The starting design is an antibody Fv set against a BrnT family toxin, with its heavy chain over a patch of β-sheet and its light chain along a neighbouring acidic loop.

Target: MSYLSFEWDPNKAISNKRKHGVTFDEAESVFYDEFARVISDPDGSIGEERFIIMGKSEQYNTLVVCHCYRDSDERIRIISARKAEKRERKQYEDYRYA

Starting design: VH: QVQLVQSGAEVKKPGSSVKVSCKASGGSSLGKIVHWVRQAPGQGLEYLGYILQYYSVTNYNEKFKGRVTITADKSTSTAYMELSSLRSEDTAVYYCARGKESDDGGSFGYWGQGTMVTVSS VL: DVVMTQSPLSLPVTLGQPASISCRSSQSLLDSEGNNWLYWFQQRPGQSPRRLIYKASNRDSGVPDRFSGSGSGTDFTLKISRVEAEDVGVYYCMQLYQRPYTFGQGTKLEIK

Binder residues carry H: or L: for the heavy or light chain, target residues have no prefix, and numbering is sequential along each chain. H:I33, H:L52, H:Y55 and H:V57 cover the strand residues V38, I39, F51 and Y69. The light chain follows the loop from I46 to E49, where H:Y50, L:R99 and L:Y101 converge on the E49 carboxylate. CDR-H1 and CDR-H3 reach a second loop around S72 and D73. All structures and binding changes here are computed, not measured.

## L:L96→H

The L:L96→H mutant is predicted to be a better binder than the start. The leucine bonds to G47 through its main chain, whereas histidine offers its side chain to the G47 backbone, and L:Y97 picks up a main-chain bond there. A glycine leaves its backbone exposed, which probably favours a polar partner. This becomes the running best.

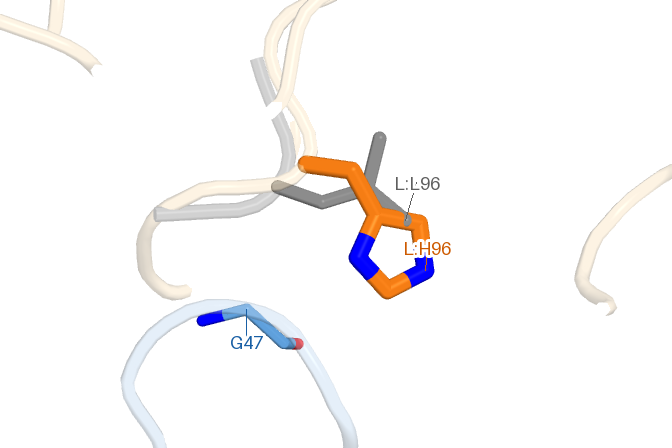
L:L96→H beside G47, with the old side chain gray, the new one orange and target residues blue. Each close-up shows one of several predicted models, with close polar atoms joined by dashes; some don't hold up in repeat predictions, and the text doesn't count them.

## L:W37→L

With L:W37→L, predicted recognition of the target is far poorer than in the running best. The indole lies against G47 and E48, and with leucine the complex cannot be placed reliably. This stretch of loop seems to need a broad, flat partner, and the tryptophan stays.

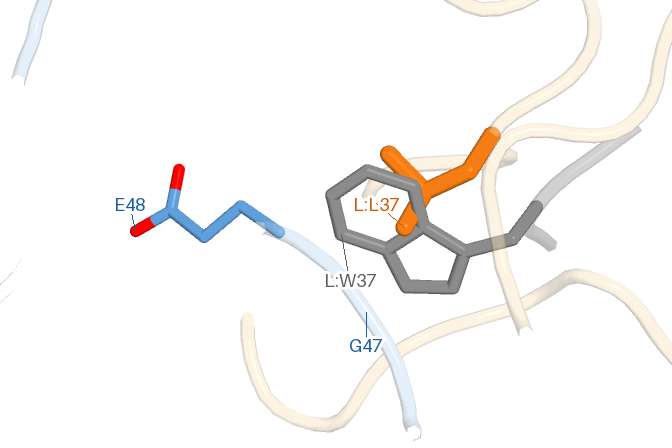
L:W37→L with G47 and E48.

## H:L52→W

Given H:L52→W, modelled binding drops sharply. The leucine nestles against F51 and Y69, where an indole may simply be too large. The mutant has no dependable docking geometry, so crowding is only an inference.

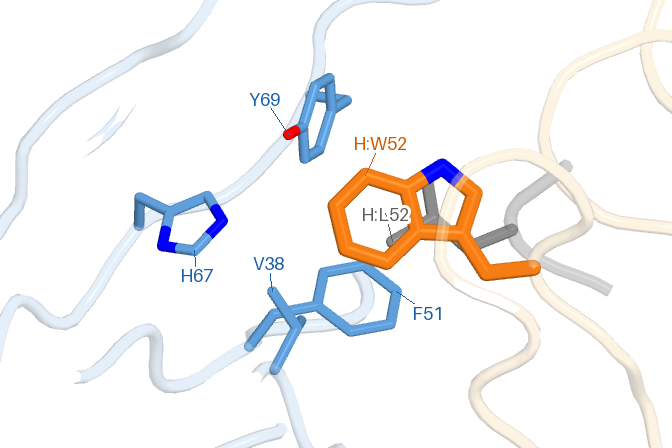
H:L52→W among V38, F51, H67 and Y69.

## H:L52→D + L:E33→K

After H:L52→D + L:E33→K, the Fv is expected to bind far more loosely. Again the arrangement is uncertain. Aspartate would bring a charge against F51 and Y69, while lysine would replace the L:E33 salt bridge to K12 with like charges. Either could do the damage.

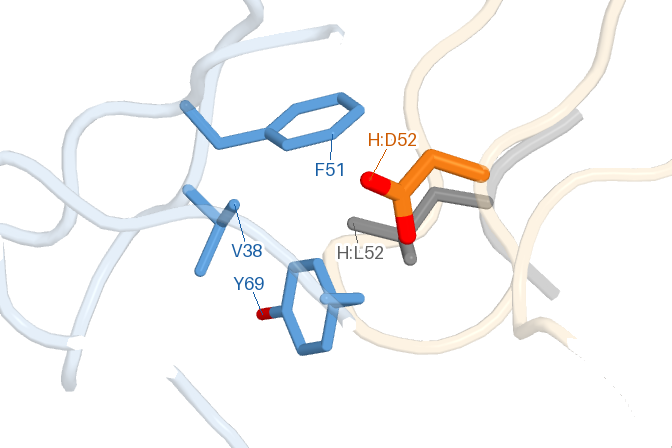
H:L52→D with V38, F51 and Y69, the mutant laid onto the earlier design's pose.

## H:E101→S + H:S102→G

The H:E101→S + H:S102→G mutant is computed to bind better than the running best. The old pair meets S72, with a backbone hydrogen bond from H:E101, while the new pair only grazes D71, so the contacts don't explain the gain. Removing an acid near D71 and D73 might help, as might a more flexible CDR-H3. Both mutations are carried forward.

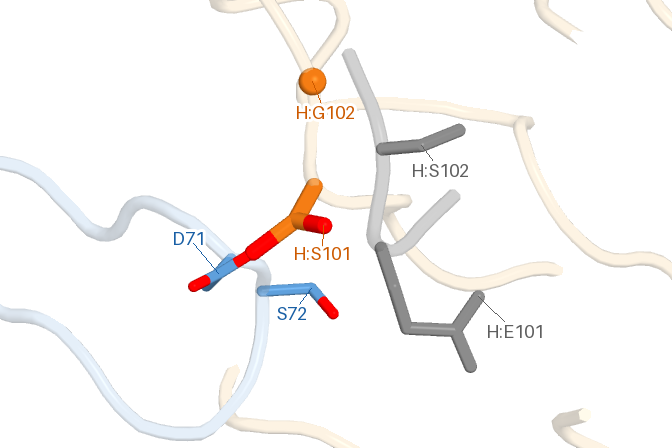
H:E101→S + H:S102→G beside D71 and S72.

## H:G31→K + L:H96→N

In the H:G31→K + L:H96→N mutant, modelled recognition is much poorer. Glycine only skims S72 and D73, and lysine does little more at L4, Y69 and D73. Asparagine loses the histidine's bond to G47. Although H:H35 now touches E49, that glutamate loses its hydrogen bond from H:Y50 and its salt bridge with L:R99, a plausible cost that can't be assigned to either mutation.

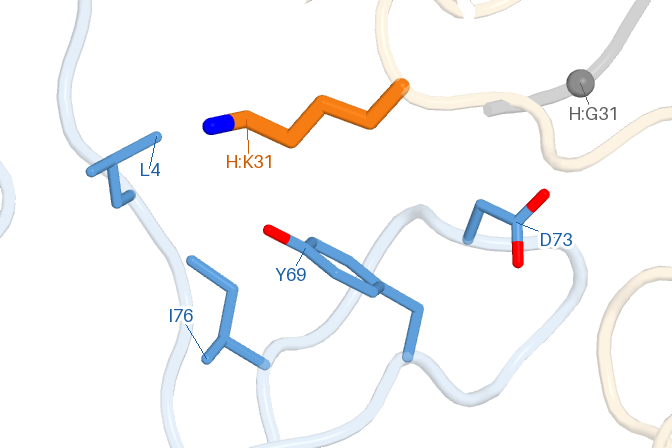
H:G31→K with L4, Y69, D73 and I76, the old binder laid onto the new pose.

## L:H96→F + L:Y97→W

Predicted binding falls steeply with L:H96→F + L:Y97→W. Tryptophan keeps the tyrosine's contact with I46 and its main-chain bond to G47, but phenylalanine has no polar atom to replace the histidine's bond. That loss is the likelier culprit, though the extra bulk may contribute. New CDR-H3 backbone bonds to D71 and S72 don't compensate.

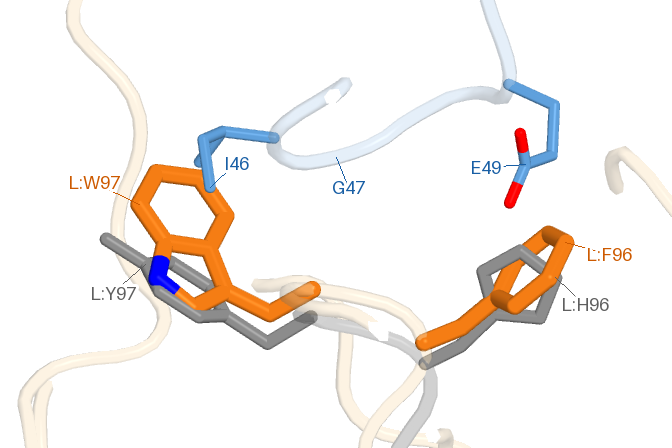
L:H96→F + L:Y97→W with I46, G47 and E49.

## H:G31→Q + H:L52→I

After H:G31→Q + H:L52→I, the Fv is predicted to bind much more loosely. Glutamine reaches Y69, isoleucine still meets F51 and Y69, and H:K100 gains a backbone bond to S72, so the contacts show no obvious fault. A β-branched residue may fit the aromatic pair less well, but the two mutations aren't separated.

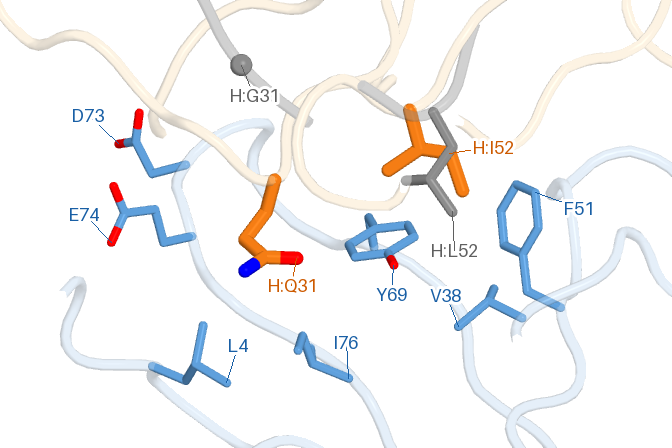
H:G31→Q + H:L52→I with target residues including L4, F51 and Y69.

## H:K32→H + L:H96→L

The H:K32→H + L:H96→L mutant is modelled as a worse binder than the running best. H:K32 lies along Y69, S72 and D73; histidine keeps Y69, meets E74 and bonds through its backbone to D71, as does H:G99. Meanwhile the light-chain leucine gives up the bond to G47. Since this reverses the first mutation, it probably accounts for some of the loss.

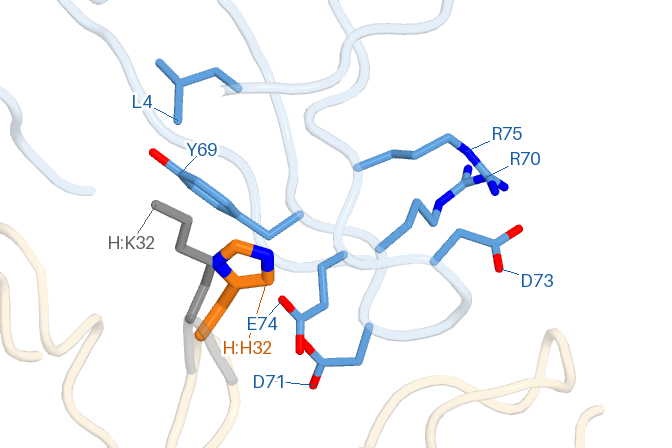
H:K32→H with target residues including Y69, D71, D73 and E74.

## H:G102→F + L:R99→H

With H:G102→F + L:R99→H, computed recognition is about equal to that of the running best. Phenylalanine, like glycine, only brushes D71. Histidine abandons the arginine's salt bridge to E49, and the H:Y50 bond to E49 goes too. Those contacts may be worth less than they look, or the phenylalanine may compensate in some unseen way. Neither mutation is kept.

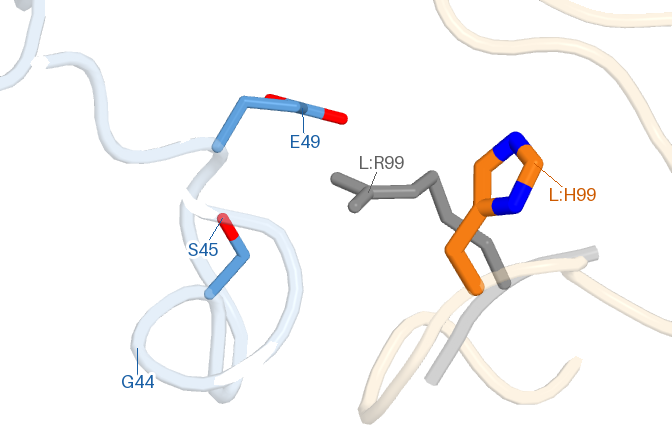
L:R99→H with G44, S45 and E49.

## H:V57→T + H:G102→E

Given H:V57→T + H:G102→E, predicted binding stays about level. Threonine has nearly the shape of valine, so it still rests on I39 and F51 while exchanging a nonpolar contact with V38 for a bond to its backbone. At H:102, a faint contact with D71 becomes a faint one with R70. The running best is unchanged.

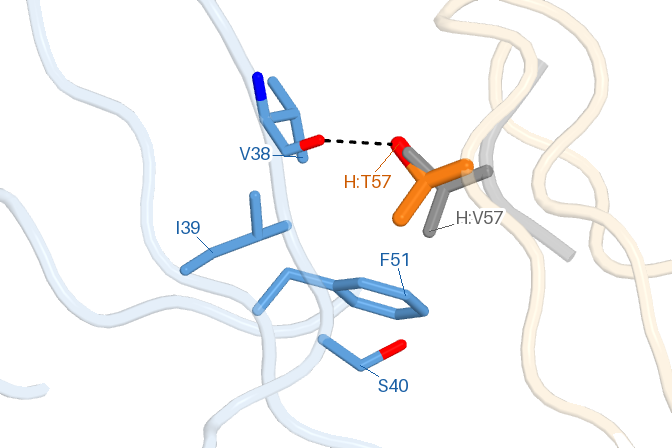
H:V57→T against V38, I39, S40 and F51.

## H:L30→R + H:G31→F

After H:L30→R + H:G31→F, the Fv is expected to bind more tightly. The leucine has no consistent partner, and the glycine hardly reaches S72 and D73. Now arginine hydrogen-bonds to S2 and leans on L4, while phenylalanine settles against L4, Y69 and I76. Covering this hydrophobic patch is a likely source of the gain, though the credit can't be divided. Both mutations join the running best.

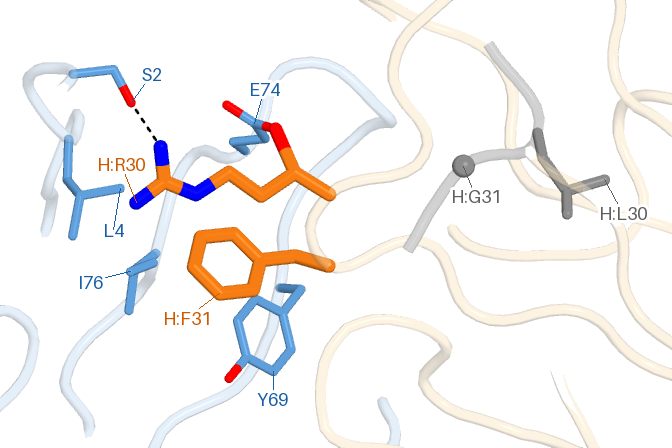
H:L30→R + H:G31→F with S2, L4, Y69, E74 and I76, the old binder laid onto the new pose.

## L:Y101→N

The L:Y101→N mutant is predicted to be a worse binder than the running best. Tyrosine hydrogen-bonds to E49, and asparagine is presumably too short to reach. The bonds from L:H96 to G47 and H:K32 to S72 also disappear, and H:R30 leaves L4. New links from H:R30 to E74 and L:R99 to the D41 backbone don't make up the difference.

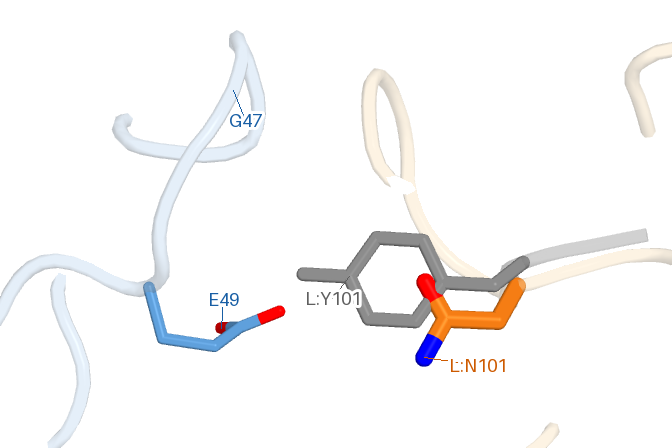
L:Y101→N with G47 and E49.

## H:S101→R

In the H:S101→R mutant, modelled recognition is essentially unchanged. Serine's backbone bond to S72 gives way to glancing contacts with D71 and S72. The arginine finds no salt bridge despite the nearby acids, so positive charge here seems to buy nothing. Serine stays.

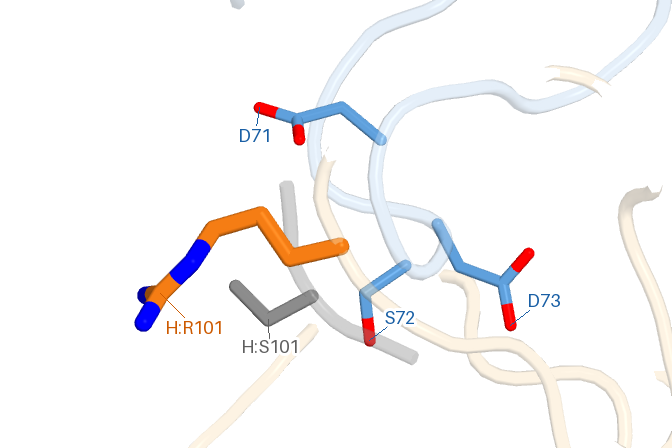
H:S101→R near D71, S72 and D73.

## H:K100→L + L:H96→L

Computed binding drops a long way with H:K100→L + L:H96→L. The heavy-chain leucine loses the lysine's light touch on D71 and S72. The light-chain leucine holds G47 by its main chain alone, and L:R99 no longer lies against E49. Losing the histidine probably matters, and removing a positive charge beside an acidic loop may add to the cost.

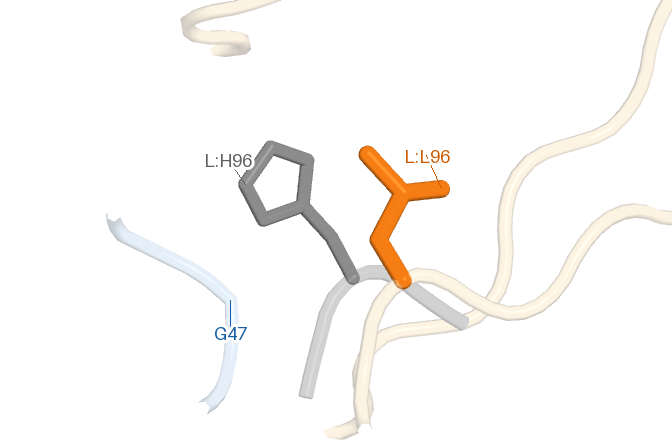
L:H96→L beside G47.

## H:V57→M + L:H96→S

After H:V57→M + L:H96→S, the Fv is expected to bind far more weakly. Methionine retains V38 and F51 but loses I39 and S40, suggesting that a compact side chain suits this strand better. Serine is polar yet scarcely reaches G47, so polarity alone apparently can't reproduce the histidine's bond. Either mutation could be responsible.

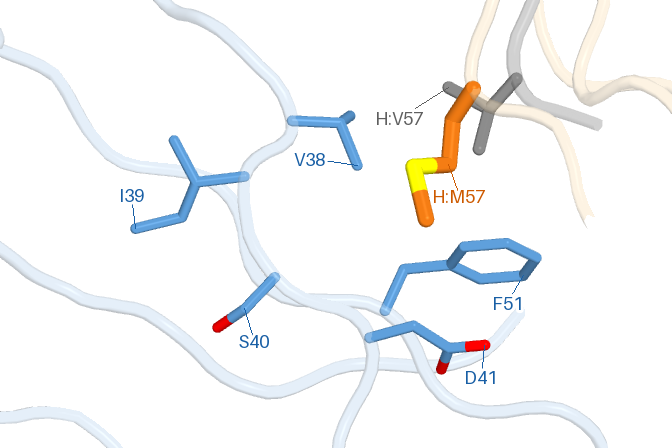
H:V57→M with V38, I39, S40, D41 and F51.

## H:L52→I + L:Y101→H

The H:L52→I + L:Y101→H mutant is modelled as a far worse binder than the running best. Histidine fails to keep the tyrosine's bond to E49, and H:R30 lets go of S2. Isoleucine again preserves contact with F51 and Y69. Both mutants carrying it fare badly, which is suspicious, but it is never tested alone.

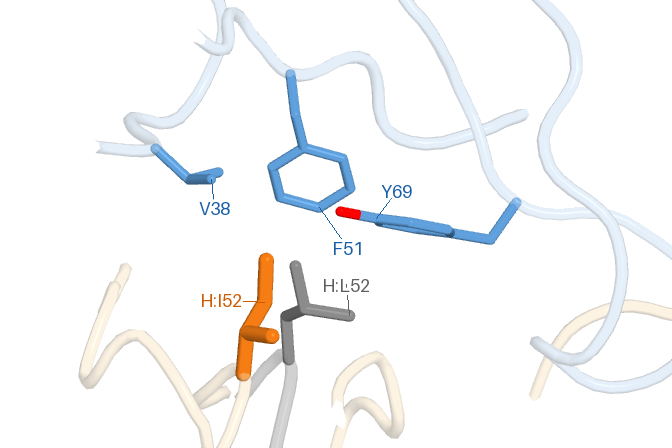
H:L52→I with V38, F51 and Y69.

## H:K32→R + L:H96→L

With H:K32→R + L:H96→L, predicted recognition is poorer than in the running best. Arginine keeps the lysine's bond to the S72 backbone and adds a bond to its side chain and a salt bridge to E74. Against that, leucine loses the bond to G47 and H:R30 its bond to S2. Any benefit from the arginine may be masked by the loss of L:H96, and neither mutation is kept.

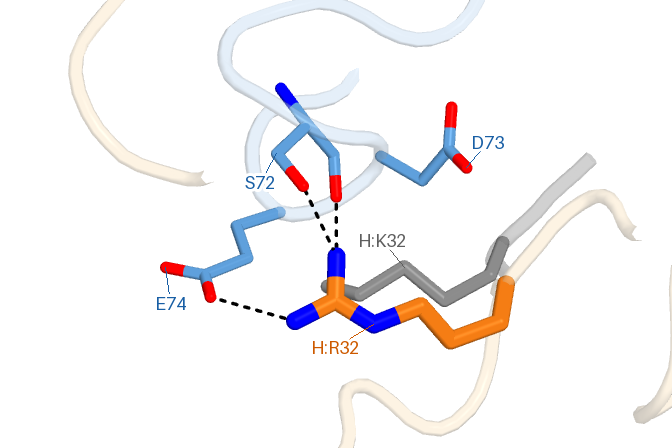
H:K32→R with S72, D73 and E74.

## The overall best

The top-ranked design carries H:L30→R + H:G31→F + H:E101→S + H:S102→G + L:L96→H. It is predicted to bind far better than the start, and its interface is modelled with confidence.

Final design: VH: QVQLVQSGAEVKKPGSSVKVSCKASGGSSRFKIVHWVRQAPGQGLEYLGYILQYYSVTNYNEKFKGRVTITADKSTSTAYMELSSLRSEDTAVYYCARGKSGDDGGSFGYWGQGTMVTVSS VL: DVVMTQSPLSLPVTLGQPASISCRSSQSLLDSEGNNWLYWFQQRPGQSPRRLIYKASNRDSGVPDRFSGSGSGTDFTLKISRVEAEDVGVYYCMQHYQRPYTFGQGTKLEIK

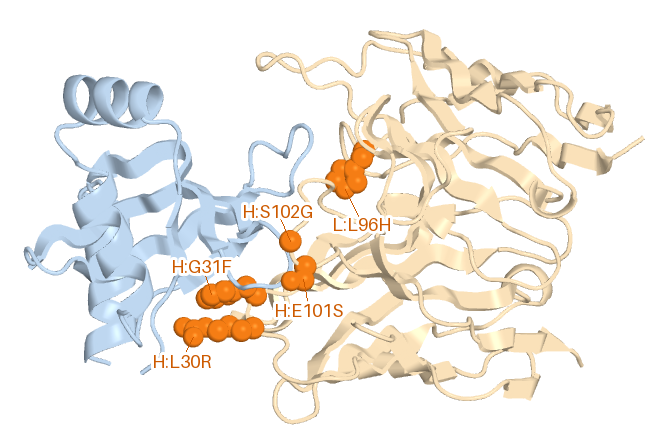
The whole final complex, with the target pale blue, the binder pale orange and side chains that differ from the start as orange spheres.

## What this target wants

Over the sheet, the predictions favour well-fitted nonpolar side chains: leucine at H:52 against F51 and Y69, and a compact valine, or perhaps threonine, at H:57. Arginine at H:30 and phenylalanine at H:31, favoured as a pair, extend the interface to S2, L4 and I76.

Along the loop from I46 to E49, they favour a broad aromatic face at L:37 and polar groups with the right reach: histidine at L:96 for the G47 backbone and tyrosine at L:101 for E49. The L:R99 salt bridge looks more negotiable. H:101 and H:102 do better as serine and glycine than as the starting pair, but appear to tolerate larger residues.

The predictions argue against shrinking L:W37 or L:Y101, putting tryptophan at H:52, or replacing L:H96, since every mutant that gives up this histidine ranks lower. Aspartate or isoleucine at H:52 and methionine at H:57 are also best avoided, although that evidence comes only from paired mutations.